Interviewer: What chemical problem does this site on the arsenate-mycothiol transferase ArsC2 pose for a nanobody?

Designer: It mixes acidic and basic side chains with nonpolar patches, across helices and loops. A binder has to cover the nonpolar parts without stranding charged groups away from water or a partner. The structures and outcomes here all come from computation, not experiment.

Interviewer: The target sequence is MKKRVLFLCTGNSCRSQMGEGLLRHQFGDHFEALSAGSKPSGYVHPKAIEAMAELGIDISDYRSKSINEYVPPAGEQPDLVISVCDSAAEECPTFPGKVERIHIPFDDPAHAEGTEEEIMAVFRRVRDEIKAMVEERFGE

The starting nanobody, numbered sequentially rather than by an antibody scheme, is QVQLQESGGGLVQAGGSLRLSCAASGSVSSLDYMGWYRQAPGKQREFVAISRDSFTLAAGSVKGRFTISRDNAKNTVYLQMNSLEPEDTAVYYCNVFQGRDGYWGQGTQVTVSA

Structure prediction before any mutation:
């Protein structure tokens, strides 16, 4: 029985999708990786897809979806929610059962400014920070 | 501001092929993403393929059957769709991402009959 870990951000397009992909890739034998948004954008950001593809991880089939899909009776709740931005922590719904919550914020790479290459570098940095967090927290 | 016009959709029998085109008006560079998404009735829009510079990626469900390519001189992206299946039936949307901005076409219908 795998512990269900959900990454939560606002749009479910960048940080939470990368978190889901990284956890599933590295520790999917032990954890069920999930993600959602408080205000889903409806798509996965192409720079997140490219950044993850550079690590050999394909997230192009992932969906941007509402956290409410994981609130009973609509769906099965997670065991742990990791909110990866401040607004997602505030907007996380109440679950009827026991759900652990932790808040580990990362910069929003979708709001990065500069040339396309400078913006892509922010996506890679945030990806690598999330990767390090996933390894530290789940790599016992 | 970018405007997108898809073309090349239609009705095709299973196992057949179609080539979709999407012409972009406005300023689009080879460093911008151009790509394709699709939406079947009653389903959420899903990723199909994307291209930026030398990077390309197709969704696992269409990998090996669909190929994305670009003509940067014409600001046009193509989707070559081979070995079509009824499950590929959808409206296909072209899109461009520039930084934070996403631009979408009106879509072209692809219908694959058994």
């Amino acid at each position: 029985m795998k512990k269900r870990v959900l990454f939560l951000c606002t749009g479910n397009s960048c940080r939470s999708q990368m978190g889901e992909g990284l956890l599933r890739h590295q520790f999917g034998d032990h954890f069920e990786a999930l993600s959602a948004g408080s205000k889903p954008s409806g798509y996965v950001h192409p720079k997140a897809i490219e950044a993850m593809a550079e690590l050999g991880i394909d997230i192009s089939d992932y969906r941007s979806k509402s956290i409410n899909e994981y609130v009973p009776p609509a769906g099965e709740q997670p065991d742990l929610v990791i909110s990866v931005c401040d607004s997602a922590a505030e907007e996380c719904p109440t679950f009827p059962g026991k759900v652990e919550r932790i808040h580990i914020p990362f910069d929003d790479p979708a709001h990065a400014e500069g040339t396309e290459e400078e913006i892509m570098a922010v996506f890679r940095r945030v990806r690598d920070e999330i990767k390090a967090m996933v390894e530290e927290r789940f790599g016992e | 501001q970018v405007q997108l016009q898809e073309s090349g959709g239609g009705l095709v029998q299973a196992g057949g092929s179609l080539r979709l085109s999407c012409a972009a008006s406005g300023s689009v560079s080879s460093l911008d993403y151009m790509g394709w998404y699709r939406q079947a009735p009653g389903k959420q829009r899903e990723f199909v393929a994307i291209s930026r510079d030398s990077f390309t990626l197709a969704a696992g469900s269409v990998k090996g059957r669909f190929t994305i390519s670009r003509d940067n001189a014409k600001n046009t992206v193509y989707l070559q769709m081979n070995s079509l299946e009824p499950e590929d039936t959808a409206v296909y949307y072209c899109n461009v991402f520039q930084g934070r901005d996403g631009y979408w076409g009106q879509g072209t219908q692809v219908t694959v009959s058994a």

For binding, is the nanobody's F97Q mutant an upgrade or a downgrade?

Designer: A large predicted downgrade. F97 in CDR3 rests against the target's Y43 and P46, and with glutamine the model finds no reliable binding arrangement. A flat aromatic face probably suits those rings better than a polar amide.

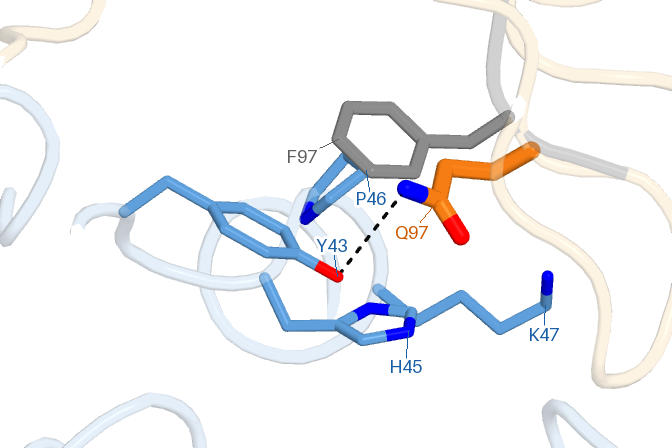
F97Q near the target's Y43, H45, P46 and K47, with the old side chain gray, the new one orange and target residues blue. In every panel, a dashed line is a polar contact in that particular model; the discussion ignores those that don't recur across predictions.

Interviewer: How does L31F affect the thermodynamic favourability of binding?

Designer: It goes down in the prediction. L31 in CDR1 lies against the target's E116, whereas the phenylalanine mutant cannot be placed with confidence. A bulky, wholly nonpolar ring may be a poor neighbour for that acid.

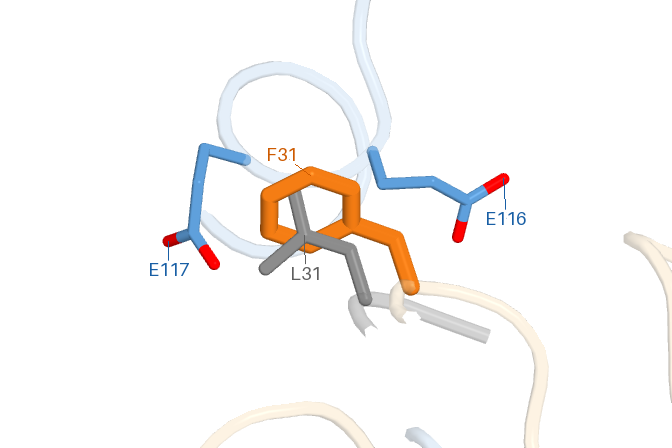
L31F with the target's E116 and E117.

Interviewer: What does Y33F do to binding?

Designer: It is predicted to weaken it. Y33 in CDR1 contacts the target's P46, K47 and E50, and hydrogen bonds to E50. The swap removes only the hydroxyl, yet the modelled complex becomes uncertain, which suggests that bond matters.

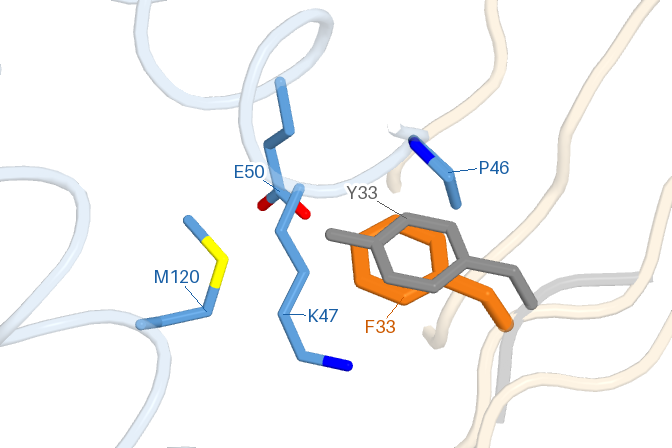
Y33F with the target's P46, K47, E50 and M120.

Interviewer: Is A59S an upgrade or a downgrade?

Designer: Neither; a predicted sideways move. Alanine and serine at this CDR2 position both just graze the target's S60 and D61. Elsewhere, the binder's Y37 gains a hydrogen bond to the target's V44 backbone and W104 meets the target's Y43, without net benefit. The starting design remains the running best.

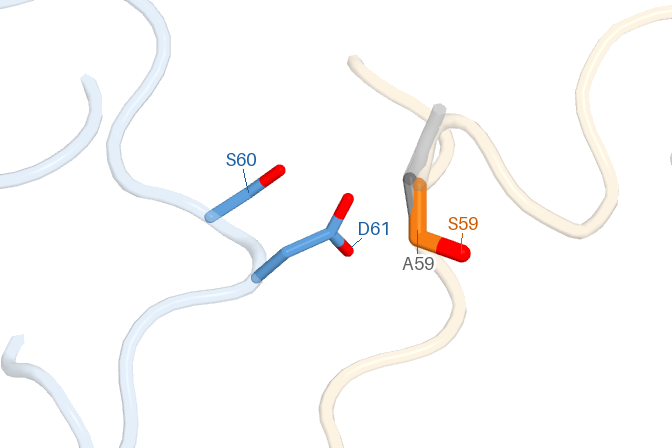
A59S with the target's S60 and D61.

Interviewer: How does Q98R affect the favourability of binding?

Designer: It is essentially unaffected in the model. Q98 in CDR3 only brushes the target's E116, and arginine makes no lasting contact. An opposite charge nearby does not guarantee a salt bridge. Q98 stays.

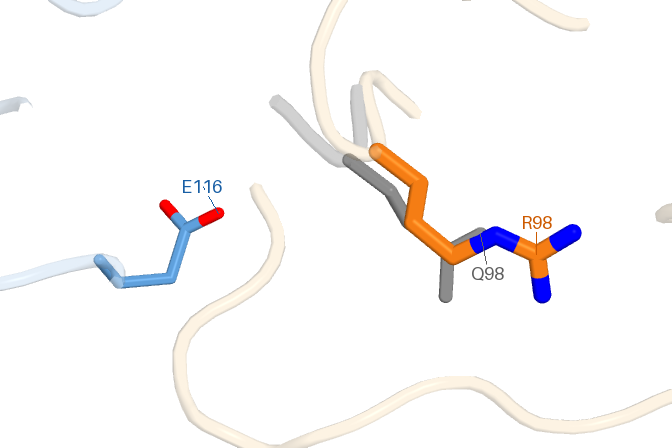
Q98R with the target's E116.

Interviewer: What does F97M do to binding?

Designer: It greatly weakens predicted binding. Phenylalanine's packing against the target's Y43 and P46 gives way to an unsettled complex. Methionine is nonpolar but flexible, so taken with glutamine, it suggests that the ring's shape matters as well as its hydrophobicity.

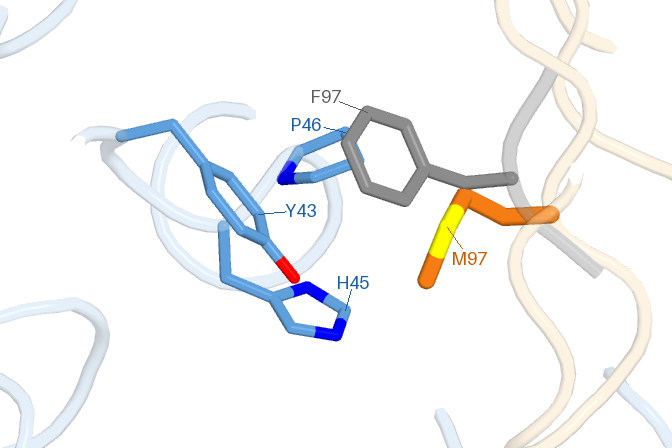
F97M with the target's Y43, H45 and P46.

Interviewer: Is G99A an upgrade or a downgrade?

Designer: A predicted upgrade, and it becomes the running best. G99 in CDR3 hydrogen bonds through its backbone to the target's E116, while alanine here only lightly touches H45 and E116. Those contacts don't explain the gain. Alanine allows fewer backbone conformations than glycine, so it may steady the loop.

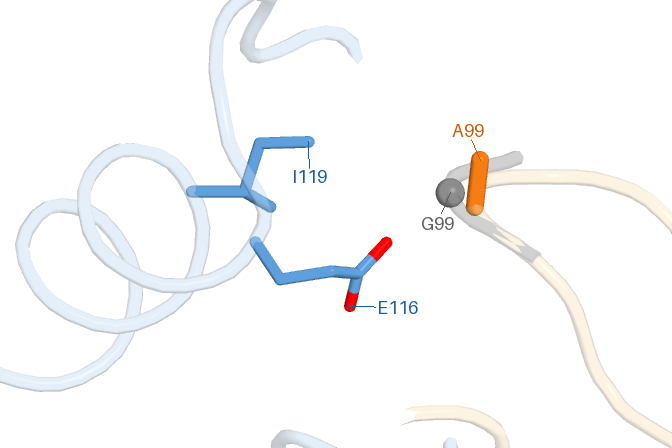
G99A with the target's E116 and I119.

Interviewer: How does I50A affect the favourability of binding?

Designer: It goes up sharply in the prediction. I50 in CDR2 presses on the target's P46, which alanine hardly reaches. Meanwhile, the binder's Y37 packs against the target's Y43 and hydrogen bonds to the V44 backbone. The binder's F55 loses the target's A53, and R52 sits near the target's like-charged R124.

Similar Y37 bonding brought no gain with A59S, so my inference is that removing bulk lets the whole surface seat better. The running best now carries G99A and I50A.

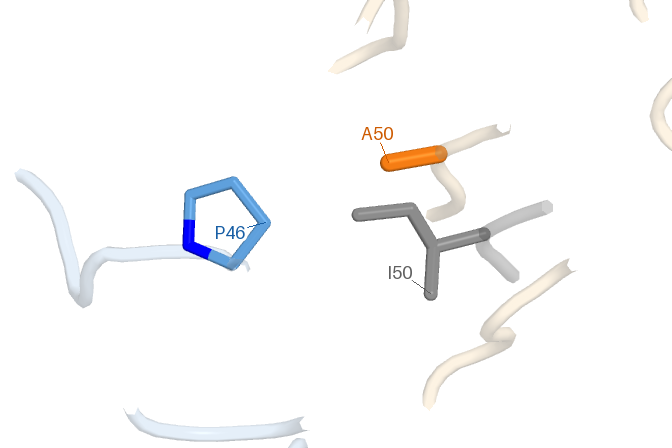
I50A with the target's P46.

Interviewer: What do D53G and L57I together do to binding?

Designer: They are predicted to weaken it greatly. Both are in CDR2. Position 53 has no persistent target contact either way. L57 spans the target's P46, I49 and E50, but isoleucine keeps only I49, and the binder's L31 loses the target's E116. Branching nearer the backbone could spoil the fit, or glycine could loosen the loop; the pair doesn't separate these.

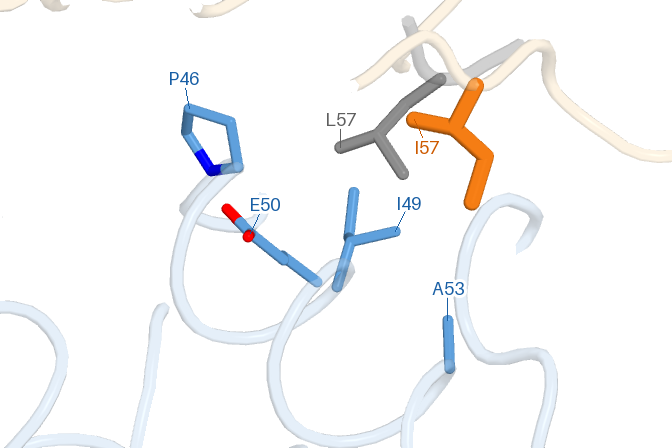
L57I with the target's P46, I49, E50 and A53.

Interviewer: Is Y33L with L57F an upgrade or a downgrade?

Designer: A large downgrade in the model. Leucine at 33 still contacts the target's P46 and K47 but cannot hydrogen bond to E50. Phenylalanine at 57 keeps I49 and gives up P46 and E50. The binder's A59 also loses the target's S60, and G60 loses its backbone bonds to the target's S60 and D61. The result agrees with Y33F, though either swap could contribute.

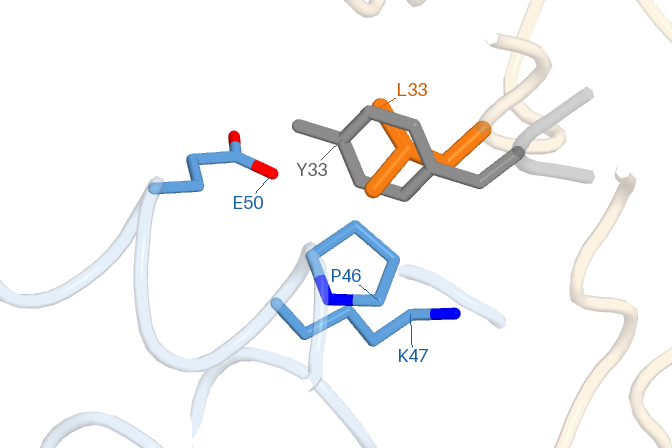
Y33L with the target's P46, K47 and E50.

Interviewer: How does F55R affect the favourability of binding?

Designer: It is predicted to be about unchanged. F55 in CDR2 leans on the target's E50; arginine does too, and adds a salt bridge. The cost of stripping water from the charges may cancel their attraction, particularly as the binder's R52 already pairs with E50. The swap isn't kept.

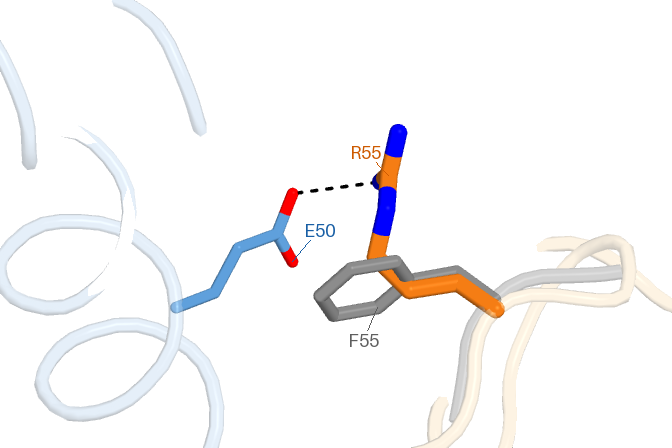
F55R with the target's E50.

Interviewer: What do L31H and F55L together do to binding?

Designer: They strengthen predicted binding, and both enter the running best. H31 lies against the target's E116 as leucine did, and L55 against E50 as phenylalanine did. The binder's D53 comes near the target's E117, a like charge, so the contacts offer no clear explanation. Histidine's polar ring may suit an acidic neighbour better than leucine or phenylalanine, but neither swap can be credited alone.

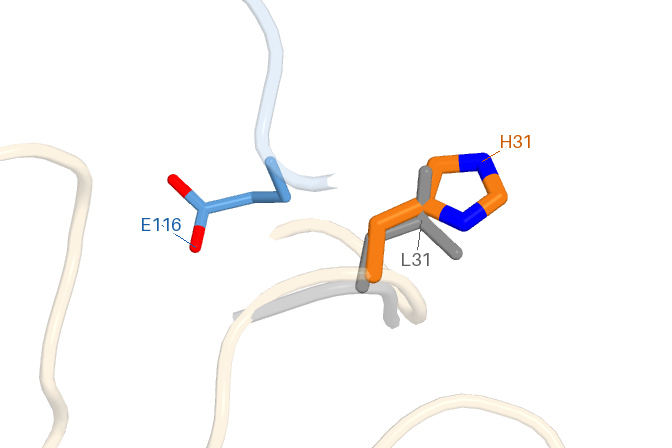
L31H with the target's E116.

Interviewer: Is R52S an upgrade or a downgrade?

Designer: A severe predicted downgrade. R52 in CDR2 forms salt bridges with the target's E50 and E117, despite lying near R124. Serine has neither the charge nor the reach, and no dependable complex emerges. Linking those two acids appears to be worth far more than any repulsion from R124 costs.

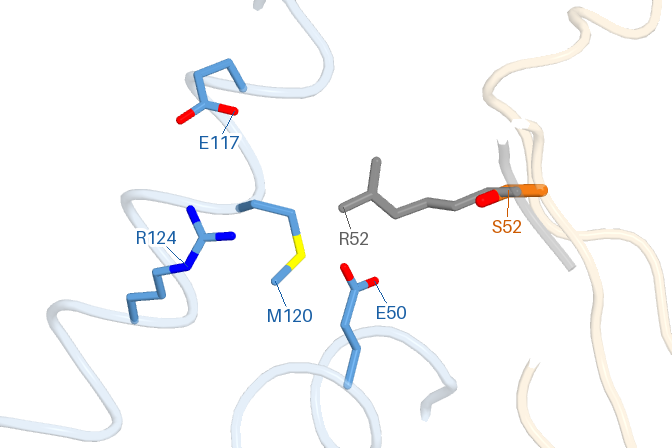
R52S with the target's E50, E117, M120 and R124.

Interviewer: How does L55F with F97Q affect the favourability of binding?

Designer: It drops steeply in the model. Phenylalanine at 55 only skims the target's E50, where leucine packed. Q97 keeps phenylalanine's contacts with the target's Y43, H45 and P46 and adds a hydrogen bond to Y43. The backbone bond from the binder's A99, which reaches the target's E116 in the running best, switches to H45, and R100 packs and bonds with the target's A110.

However, the binder's R52 loses its salt bridge to the target's E117, and D53 also leaves that acid. The new bonds seem to accompany a less favourable seating. That fits the earlier F97Q result, although L55F may share responsibility.

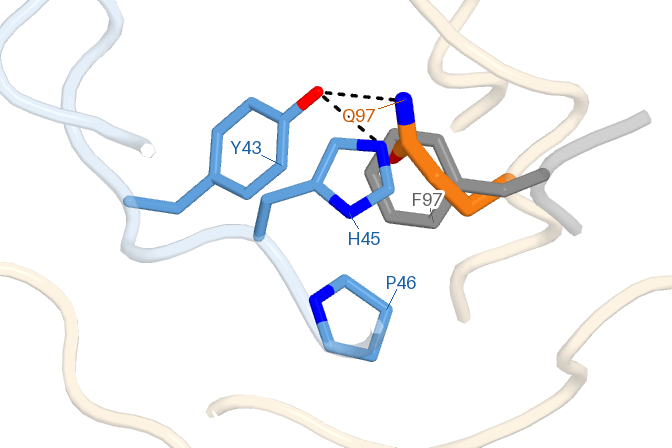
F97Q with the target's Y43, H45 and P46.

Interviewer: What does A99L do to binding?

Designer: It weakens modelled binding considerably. Alanine's backbone bond to the target's E116 disappears, and leucine makes only glancing contact with A110 and I119. Again the binder's R52 and D53 part from the target's E117. There seems to be room for a methyl group here, while a larger side chain displaces the binder.

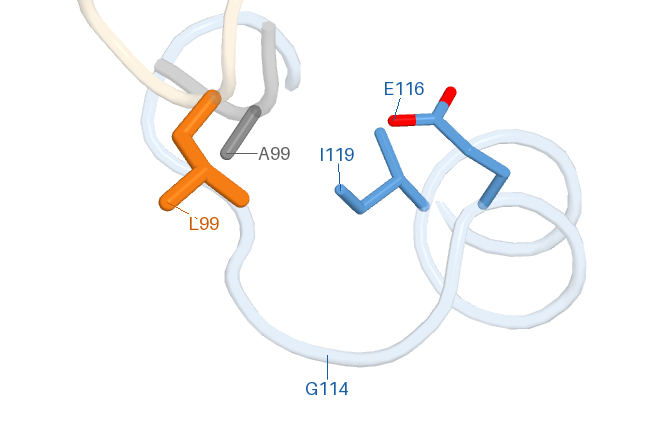
A99L with the target's G114, E116 and I119.

Interviewer: Is L57F alone an upgrade or a downgrade?

Designer: Neither, by prediction, so leucine stays. The ring keeps the target's I49 and E50 and trades P46 for A53, while the binder's G60 loses its backbone bond to the target's S60. This tolerance points toward Y33L as the main cost in the earlier pair, though the running best has changed since then.

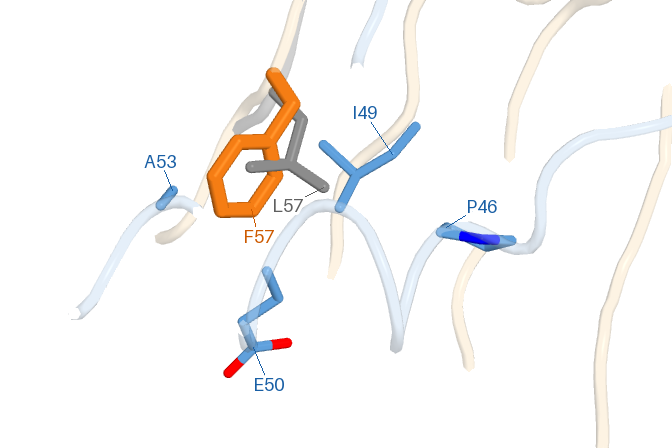
L57F with the target's P46, I49, E50 and A53.

Interviewer: Which design comes out best overall?

Designer: The one carrying L31H, I50A, F55L and G99A. It has a confidently modelled interface and is predicted to bind far better than the start.

Its sequence is QVQLQESGGGLVQAGGSLRLSCAASGSVSSHDYMGWYRQAPGKQREFVAASRDSLTLAAGSVKGRFTISRDNAKNTVYLQMNSLEPEDTAVYYCNVFQARDGYWGQGTQVTVSA

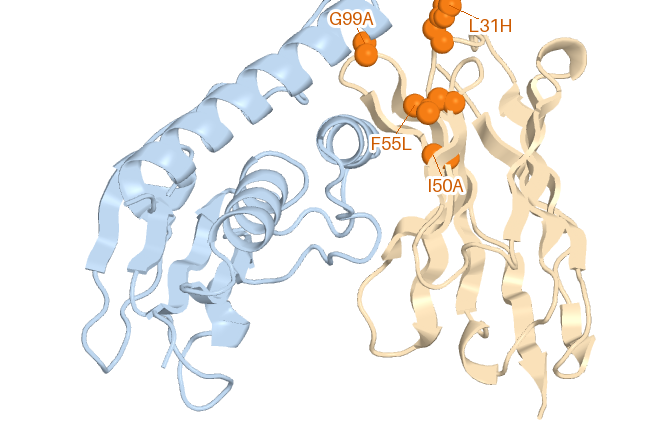
The whole final complex, with the target pale blue, the binder pale orange and side chains that differ from the start as orange spheres.

Interviewer: So what does this target want from a binder?

Designer: The predictions favor an aromatic ring at binder position 97 against the target's Y43, H45 and P46, a tyrosine at 33 bonding to E50, and an arginine at 52 bridging E50 and E117. Around those, they favor alanine at 50 and 99, and histidine at 31 combined with leucine at 55. Position 57 accepts leucine or phenylalanine against the target's I49. The binder's framework extends the modelled interface, with Y37 and W104 on the target's Y43, and F47 on its I49 and S60.

They argue against removing the ring at 97, the hydroxyl at 33 or the long positive side chain at 52, and against phenylalanine at 31 or bulk at 50 and 99. Arginine at 55 or 98 brings no predicted benefit, so extra positive charge beside these acids is no substitute for a good fit.